# Refining an antibody Fv against a DUF1508 domain-containing protein

The starting design was an antibody Fv, modelled with its light chain against the strands of a DUF1508 domain-containing protein and its heavy chain around an adjoining loop.

Target sequence: MSSRKYTIKTWYSYNVFGADEHYCVGLYRDGKHINTWSYSTFLSSSLAHRRAEKRIAALRHTYDATVE

Starting design: VH: EVKLLESGPGLVQPSQTLSLTCTVSGFSLTSYGVSWVRQPPGKGLEWIAAINAAGITRYNSALKSRLSINRDTSKSQVFLKMNSLQTEDTAIYFCTRGTTDGTLDYWGPGTMVTVSS VL: DIQMTQSPPSLSASLGDKVTITCQASQDIHAVLAWYQQKPGKAPRQLIRYVSILHLGTPSRFSGSGSGRDFSFSISNVASEDIASYYCLQFFNGFTFGAGTKLEIK

A model of the two together, with the target as the first chain:
Amino acid sequence: MSSRKYTIKTWYSYNVFGADEHYCVGLYRDGKHINTWSYSTFLSSSLAHRRAEKRIAALRHTYDATVE
Amino acid sequence: EVKLLESGPGLVQPSQTLSLTCTVSGFSLTSYGVSWVRQPPGKGLEWIAAINAAGITRYNSALKSRLSINRDTSKSQVFLKMNSLQTEDTAIYFCTRGTTDGTLDYWGPGTMVTVSS
Amino acid sequence: DIQMTQSPPSLSASLGDKVTITCQASQDIHAVLAWYQQKPGKAPRQLIRYVSILHLGTPSRFSGSGSGRDFSFSISNVASEDIASYYCLQFFNGFTFGAGTKLEIK
Repeated sequence: MSSRKYTIKTWYSYNVFGADEHYCVGLYRDGKHINTWSYSTFLSSSLAHRRAEKRIAALRHTYDATVE
Repeated sequence: EVKLLESGPGLVQPSQTLSLTCTVSGFSLTSYGVSWVRQPPGKGLEWIAAINAAGITRYNSALKSRLSINRDTSKSQVFLKMNSLQTEDTAIYFCTRGTTDGTLDYWGPGTMVTVSS
Repeated sequence: DIQMTQSPPSLSASLGDKVTITCQASQDIHAVLAWYQQKPGKAPRQLIRYVSILHLGTPSRFSGSGSGRDFSFSISNVASEDIASYYCLQFFNGFTFGAGTKLEIK
């Protein structure tokens, strides 16, 4: 069975312009970067994390991706 | 249309203070940050300082003791001061707009600053 | 502070070639890297953000890859309008530009 391995990584980005941290979700295929989504924690950290978890769940469903 | 335009003195002497102005249009300084980046002749890009949409300032650590960045949001202007100029500070100085995800998307044409006796 | 090591400092290519430029970060910056083009006498412009995502208006012959500390940028089918200097930028924490790569067409 051929396998393409999709993995999901999360991190915080502390960009120069941030009044806020961004919680980021990265998708990788066989170790190569595919896409990144970032969610501002400025107004609500809990909302940013909920949006990120929704993204992660969708990616796990679509790609059979593993977190980490 | 997003635009940034630098203005400054051109020629200054060592030990003097550099004052630069970035005049922006097509966006609000309360919505986007602005950064200064310089480039010595024939050399690469060096980040200097930034002020974000909330007015929080950040500086290149190697230059921080000589720098001050301010803004006047009602005039759509960002100001850079650099004290104790030396000949090594000769460069083209650009202002550039920060994106919401933290990159630099629009740039001014730059202004040349020559520090010479 | 995060250091960015960019190589090569210059390269020469023929029209239609593929060229590759690399940047290495002194620490893990995940995917938080952008690429800029600066044509002679002009301001830089953004080509790529987050390693591989093309900025609006960037031709598809430009590409990027990498993650963590090691990143590459490629131009396929090099054209005369690609004469420029190219810079990586880490924007994970603060800003650090690579030293740049000057591309010449012979």

All structures and outcomes here were computed, with each verdict coming from a predicted interface rather than an experiment. Residues are numbered sequentially along each chain, not by an antibody scheme.

Target F17 sat among heavy-chain S35, A50, N52 and L104 and light-chain F95, while neighbouring V16 met heavy-chain W47 and R58 and light-chain F95. Light-chain H30, A31 and V32 gathered around target W11, and light-chain Y50, V51 and S52 lay along target H33. Light-chain F92 paired its backbone with that of target Y14.

## 1. Light-chain I53V/G94S

With light-chain I53V/G94S, the design ranked about the same as the start. In CDR-L2, isoleucine had grazed target N35 and T36, and valine grazed I34 and N35. In CDR-L3, serine remained as marginal to target Y14 and V16 as glycine had been. Such peripheral positions probably had little to gain or lose from small changes, and neither was kept.

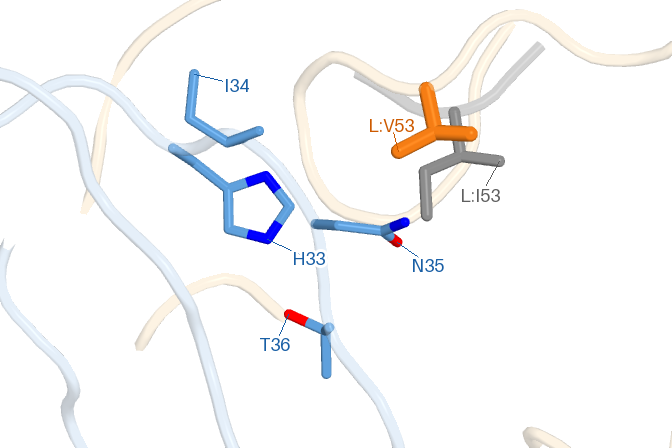
Light-chain I53V near target I34, N35 and T36, with the old side chain gray, the new one orange and target residues blue. In every panel, a dashed line is a polar contact in that particular model; the discussion ignores those that don't recur across predictions.

## 2. Light-chain Y50N

Light-chain Y50N weakened the modelled interaction. The CDR-L2 tyrosine had rested against target T36 while its backbone hydrogen-bonded to target H33. The new design could not be placed reliably, so loss of the ring's packing surface is only a possible explanation. Tyrosine stayed.

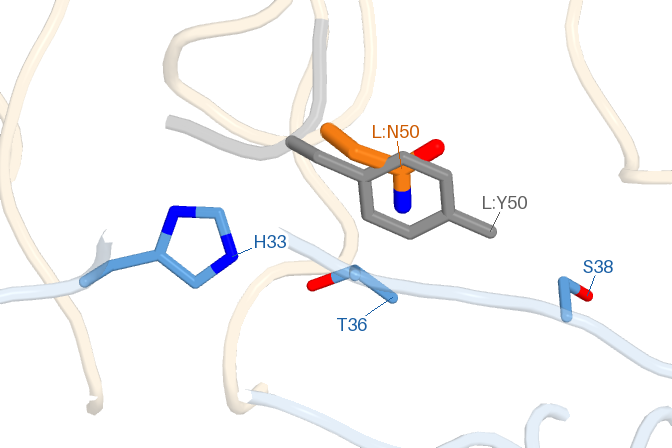
Light-chain Y50N beside target H33, T36 and S38.

## 3. Light-chain V32E/F92Y

The design with light-chain V32E/F92Y ranked better and became the best design so far. In CDR-L1, valine had simply leaned on target W11, whereas glutamate lay against W11 and S13 and hydrogen-bonded to both. A carboxylate suits the donors on an indole and a hydroxyl.

In CDR-L3, tyrosine preserved the contact with target S13 and the backbone pairing with Y14, adding packing against W11 and Y14 and a backbone bond to N15. Either change could have helped, and both were carried forward.

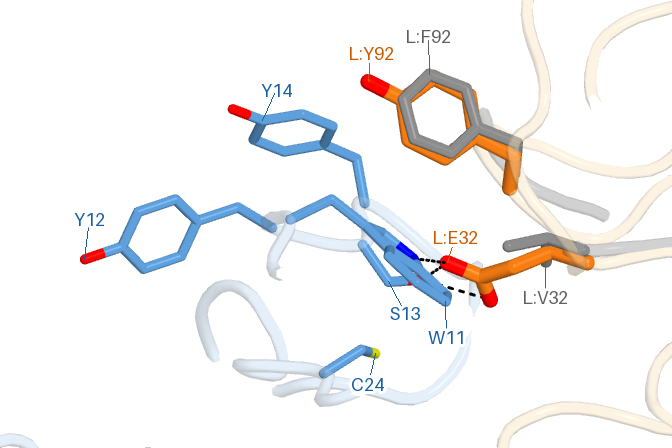
Light-chain V32E/F92Y around target W11, S13 and Y14.

## 4. Heavy-chain S35E/T103Y

Heavy-chain S35E/T103Y left the ranking essentially unchanged. The CDR-H1 serine had sat against target F17, while glutamate only brushed V16 and F17. In CDR-H3, threonine's faint contact with target F17 gave way to a tyrosine with no consistent partner. The larger side chains apparently found nothing useful to hold, and both were dropped.

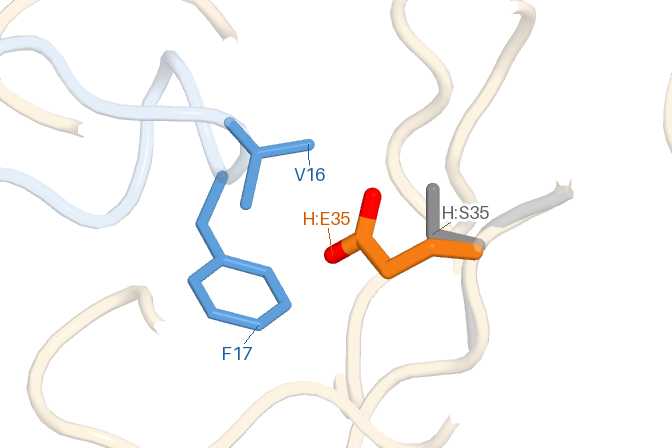
Heavy-chain S35E next to target V16 and F17.

## 5. Light-chain Y50D

Light-chain Y50D was expected to give a weaker binder than the best design so far. Aspartate retained the backbone hydrogen bond to target H33 but lost the packing against T36. Together with the asparagine result, this suggested that a short polar side chain could not replace the aromatic ring. The change was discarded.

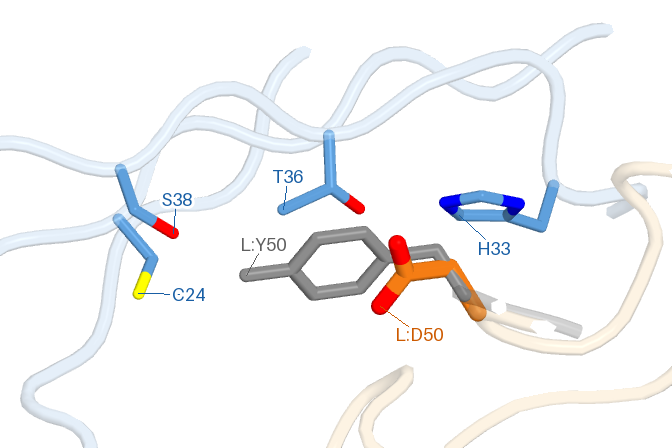
Light-chain Y50D with target C24, H33, T36 and S38.

## 6. Heavy-chain N52F and light-chain Y50F

Combining heavy-chain N52F with light-chain Y50F gave a design that ranked worse. In CDR-H2, asparagine had lain against target F17, but phenylalanine merely skimmed N15. Heavy-chain W47 and light-chain F95 also lost hold of target V16, although light-chain F91 gained a backbone hydrogen bond to target N15.

Light-chain F50 reproduced tyrosine's contacts with target H33 and T36. That pointed toward the heavy-chain change as the cause without isolating it, and neither was kept.

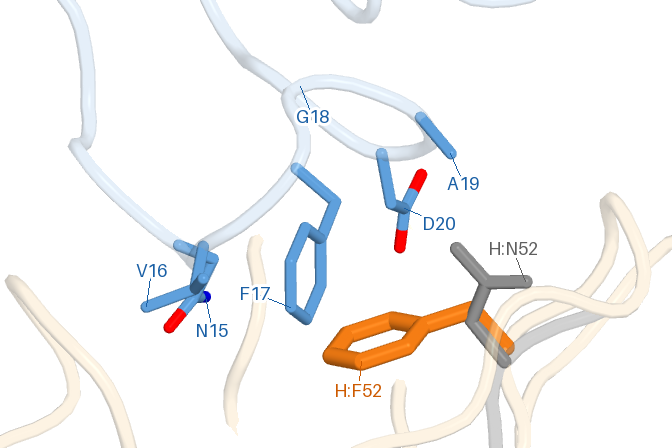
Heavy-chain N52F by the target loop from N15 to D20.

## 7. Heavy-chain A53F

The modelled interaction got stronger with heavy-chain A53F. Alanine at this CDR-H2 position had made no lasting contact, whereas phenylalanine reached target F42. The larger ring probably bridged a gap and buried hydrophobic surface against an aromatic partner. This became the best design so far.

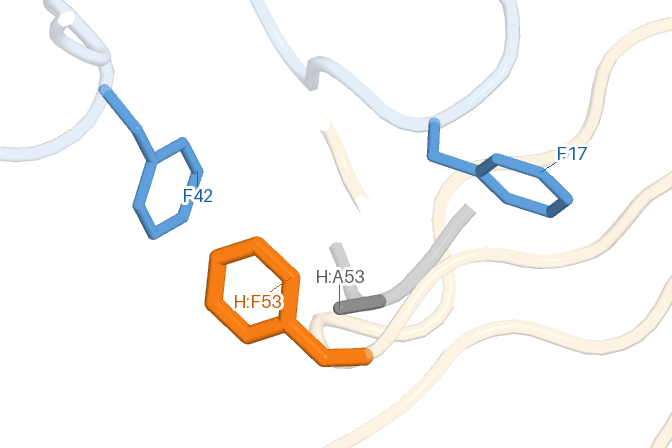
Heavy-chain A53F with target F17 and F42.

## 8. Heavy-chain T100P and light-chain E32V

Heavy-chain T100P, paired with the light-chain reversion E32V, ranked worse. In CDR-H3, proline exchanged threonine's packing against target H22 for a backbone hydrogen bond to it. Light-chain V32 still touched target W11, but the hydrogen bonds to W11 and S13 were gone. Their loss was a plausible cause, though proline's rigidity may also have mattered. Both changes were set aside.

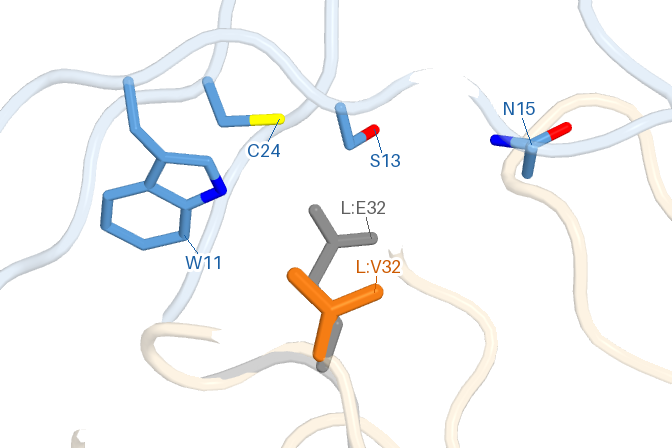
Light-chain E32V facing target W11 and S13.

## 9. Heavy-chain T100I and light-chain S52N

Heavy-chain T100I with light-chain S52N was expected to make a stronger binder. Like proline, isoleucine replaced packing against target H22 with a backbone hydrogen bond. In CDR-L2, serine had bonded to target H33 and its backbone; asparagine kept a bond to H33 and reached the backbone of I34.

The longer amide may have fitted this strand better, but the two effects could not be separated. Both changes entered the best design so far.

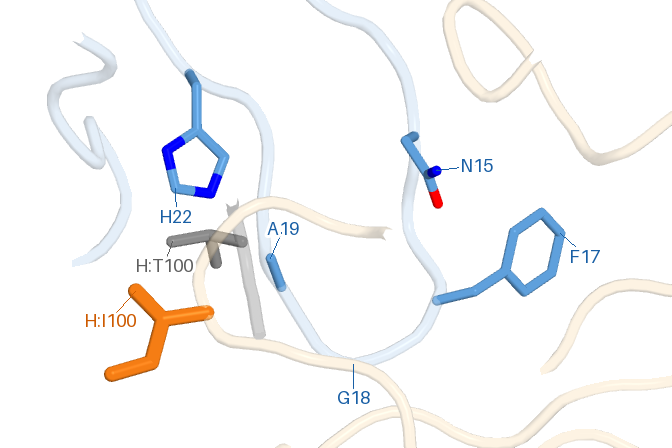
Heavy-chain T100I near target F17, A19 and H22.

## 10. Heavy-chain G102R and light-chain G94T

With heavy-chain G102R and light-chain G94T, the modelled interaction got weaker. The CDR-H3 glycine had scarcely met target N15 and F17, while arginine pressed against N15, F17 and H22 and hydrogen-bonded to S13. Light-chain position 94 stayed at the fringe, near target Y14 and N15.

However, light-chain F95 lost its contact with target F17. Arginine may have won its contacts by disturbing existing packing. Neither change was retained.

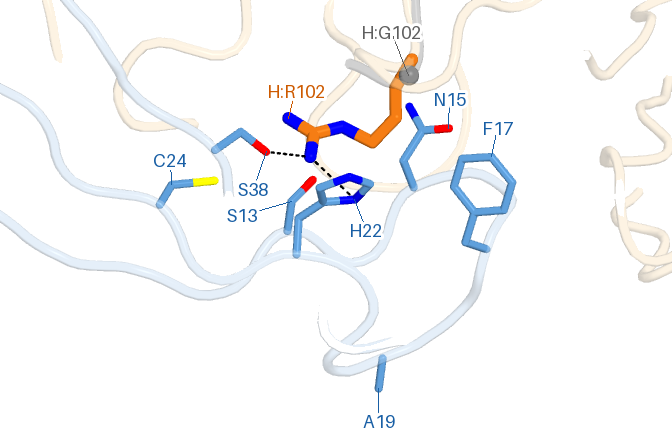
Heavy-chain G102R among target S13, N15, F17 and H22.

## 11. Heavy-chain G102R and light-chain F95E

The design pairing heavy-chain G102R with light-chain F95E ranked worse and was dropped. Arginine again reached further than glycine, bonding to target S13 and H22. Light-chain F95 had supported target F17, but glutamate found no stable contact, and heavy-chain A50 also parted from that target ring. A charged group is a poor partner for phenylalanine, although arginine, present in both this design and the previous one, may have shared responsibility.

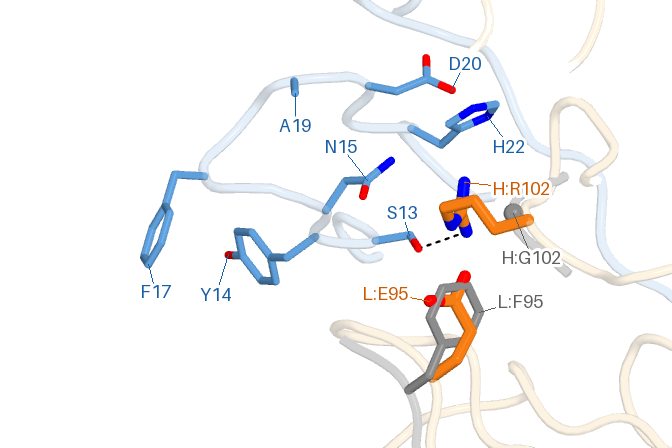
Heavy-chain G102R and light-chain F95E around target S13, N15, F17 and H22.

## 12. Light-chain E32R/N52T

Light-chain E32R/N52T ranked far worse than the best design so far. Glutamate had hydrogen-bonded to target W11 and S13, and asparagine to target H33 and I34. The new complex was too uncertain for its contacts to be read. On chemical grounds, arginine could not replace glutamate as an acceptor, and threonine may have lacked asparagine's reach. Both changes were rejected.

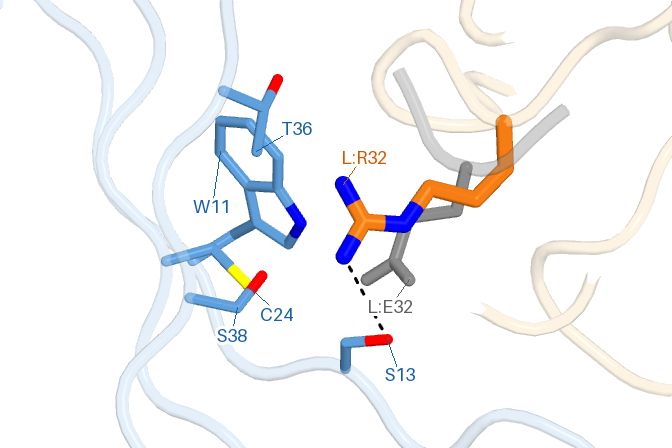
Light-chain E32R with target W11, S13 and C24.

## 13. Heavy-chain N52R and light-chain G94N

Heavy-chain N52R plus light-chain G94N produced a weaker modelled interaction. Heavy-chain N52 had by now been hydrogen-bonding to the backbone of target V16, and arginine traded that bond for contact with F17. Light-chain position 94 only shifted its glancing contact from target N15 to V16. A compact polar residue may have suited heavy-chain position 52 better, and neither change went forward.

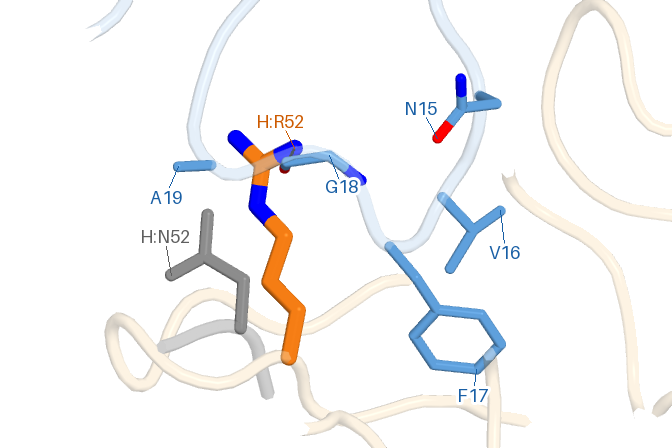
Heavy-chain N52R alongside target N15 to A19.

## 14. Heavy-chain N52F/F53V

For heavy-chain N52F/F53V, the prediction was a weaker binder. F52 lay against target V16 and F17 without asparagine's backbone bond, and V53 touched target F17 where the ring had reached A19 and F42. Heavy-chain A50 and R58 lost their respective contacts with target F17 and V16, while light-chain G94 gained a backbone bond to target N15. The new contacts apparently did not repay the losses, so the pair was discarded.

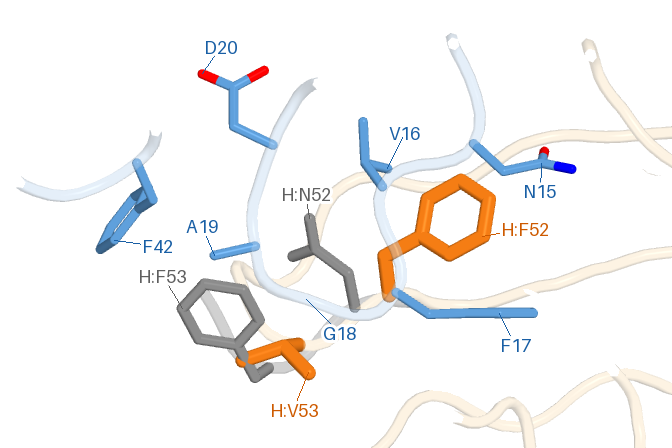
Heavy-chain N52F/F53V near target V16, F17, A19 and F42.

## 15. Light-chain H30M

Light-chain H30M ranked worse and was not kept. Methionine rested against target W11, as the CDR-L1 histidine had, so its own contacts did not explain the result. Light-chain Y92 did lose its packing against target S13, which may indicate an indirect disturbance.

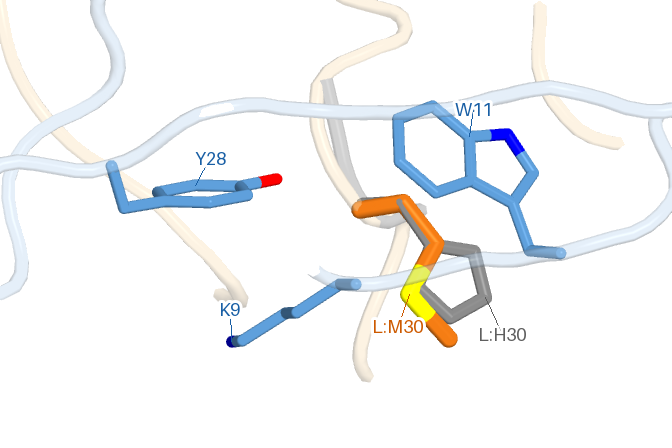
Light-chain H30M beside target K9, W11 and Y28.

## The final design

Design 9 was the best overall and ranked far better than the start, with a confidently predicted interface. It carried heavy-chain A53F/T100I and light-chain V32E/S52N/F92Y.

Final design: VH: EVKLLESGPGLVQPSQTLSLTCTVSGFSLTSYGVSWVRQPPGKGLEWIAAINFAGITRYNSALKSRLSINRDTSKSQVFLKMNSLQTEDTAIYFCTRGTIDGTLDYWGPGTMVTVSS VL: DIQMTQSPPSLSASLGDKVTITCQASQDIHAELAWYQQKPGKAPRQLIRYVNILHLGTPSRFSGSGSGRDFSFSISNVASEDIASYYCLQFYNGFTFGAGTKLEIK

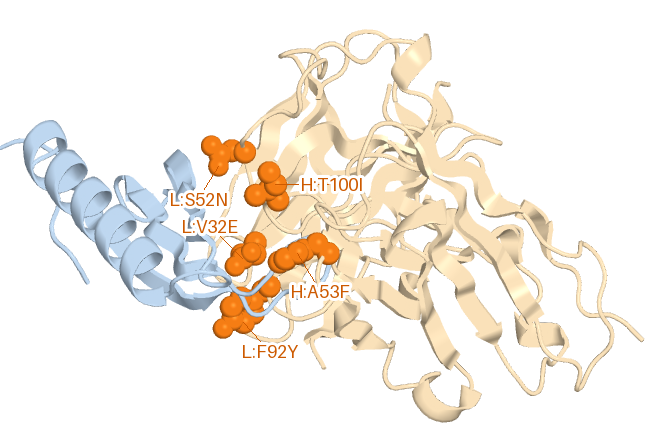
The whole final complex, with the target pale blue, the binder pale orange and side chains that differ from the start as orange spheres.

## What this target wants from a binder

Around target W11 and S13, the predictions favor a hydrogen-bond acceptor, light-chain E32, accompanied by H30 and an aromatic Y92 whose backbone pairs with target Y14 and N15. Along target H33 to T36, they favor a ring at light-chain position 50 and an amide at 52. That amide improved the ranking in company with heavy-chain I100, whose backbone bonds to target H22.

At the target's V16 and F17 loop, the preferred arrangement keeps packing from heavy-chain A50 and R58 and light-chain F95, with a compact polar residue at heavy-chain position 52. An aromatic side chain at heavy-chain position 53, reaching target F42, was the one gain traced to a single change.

The predictions argue against short polar residues at light-chain position 50 and methionine at 30. On evidence from paired changes, they also disfavor valine or arginine at light-chain 32, glutamate at light-chain 95, bulky residues at heavy-chain 52 and arginine at heavy-chain 102. Overall, they favor adding contacts that leave the packing around target V16 and F17 in place.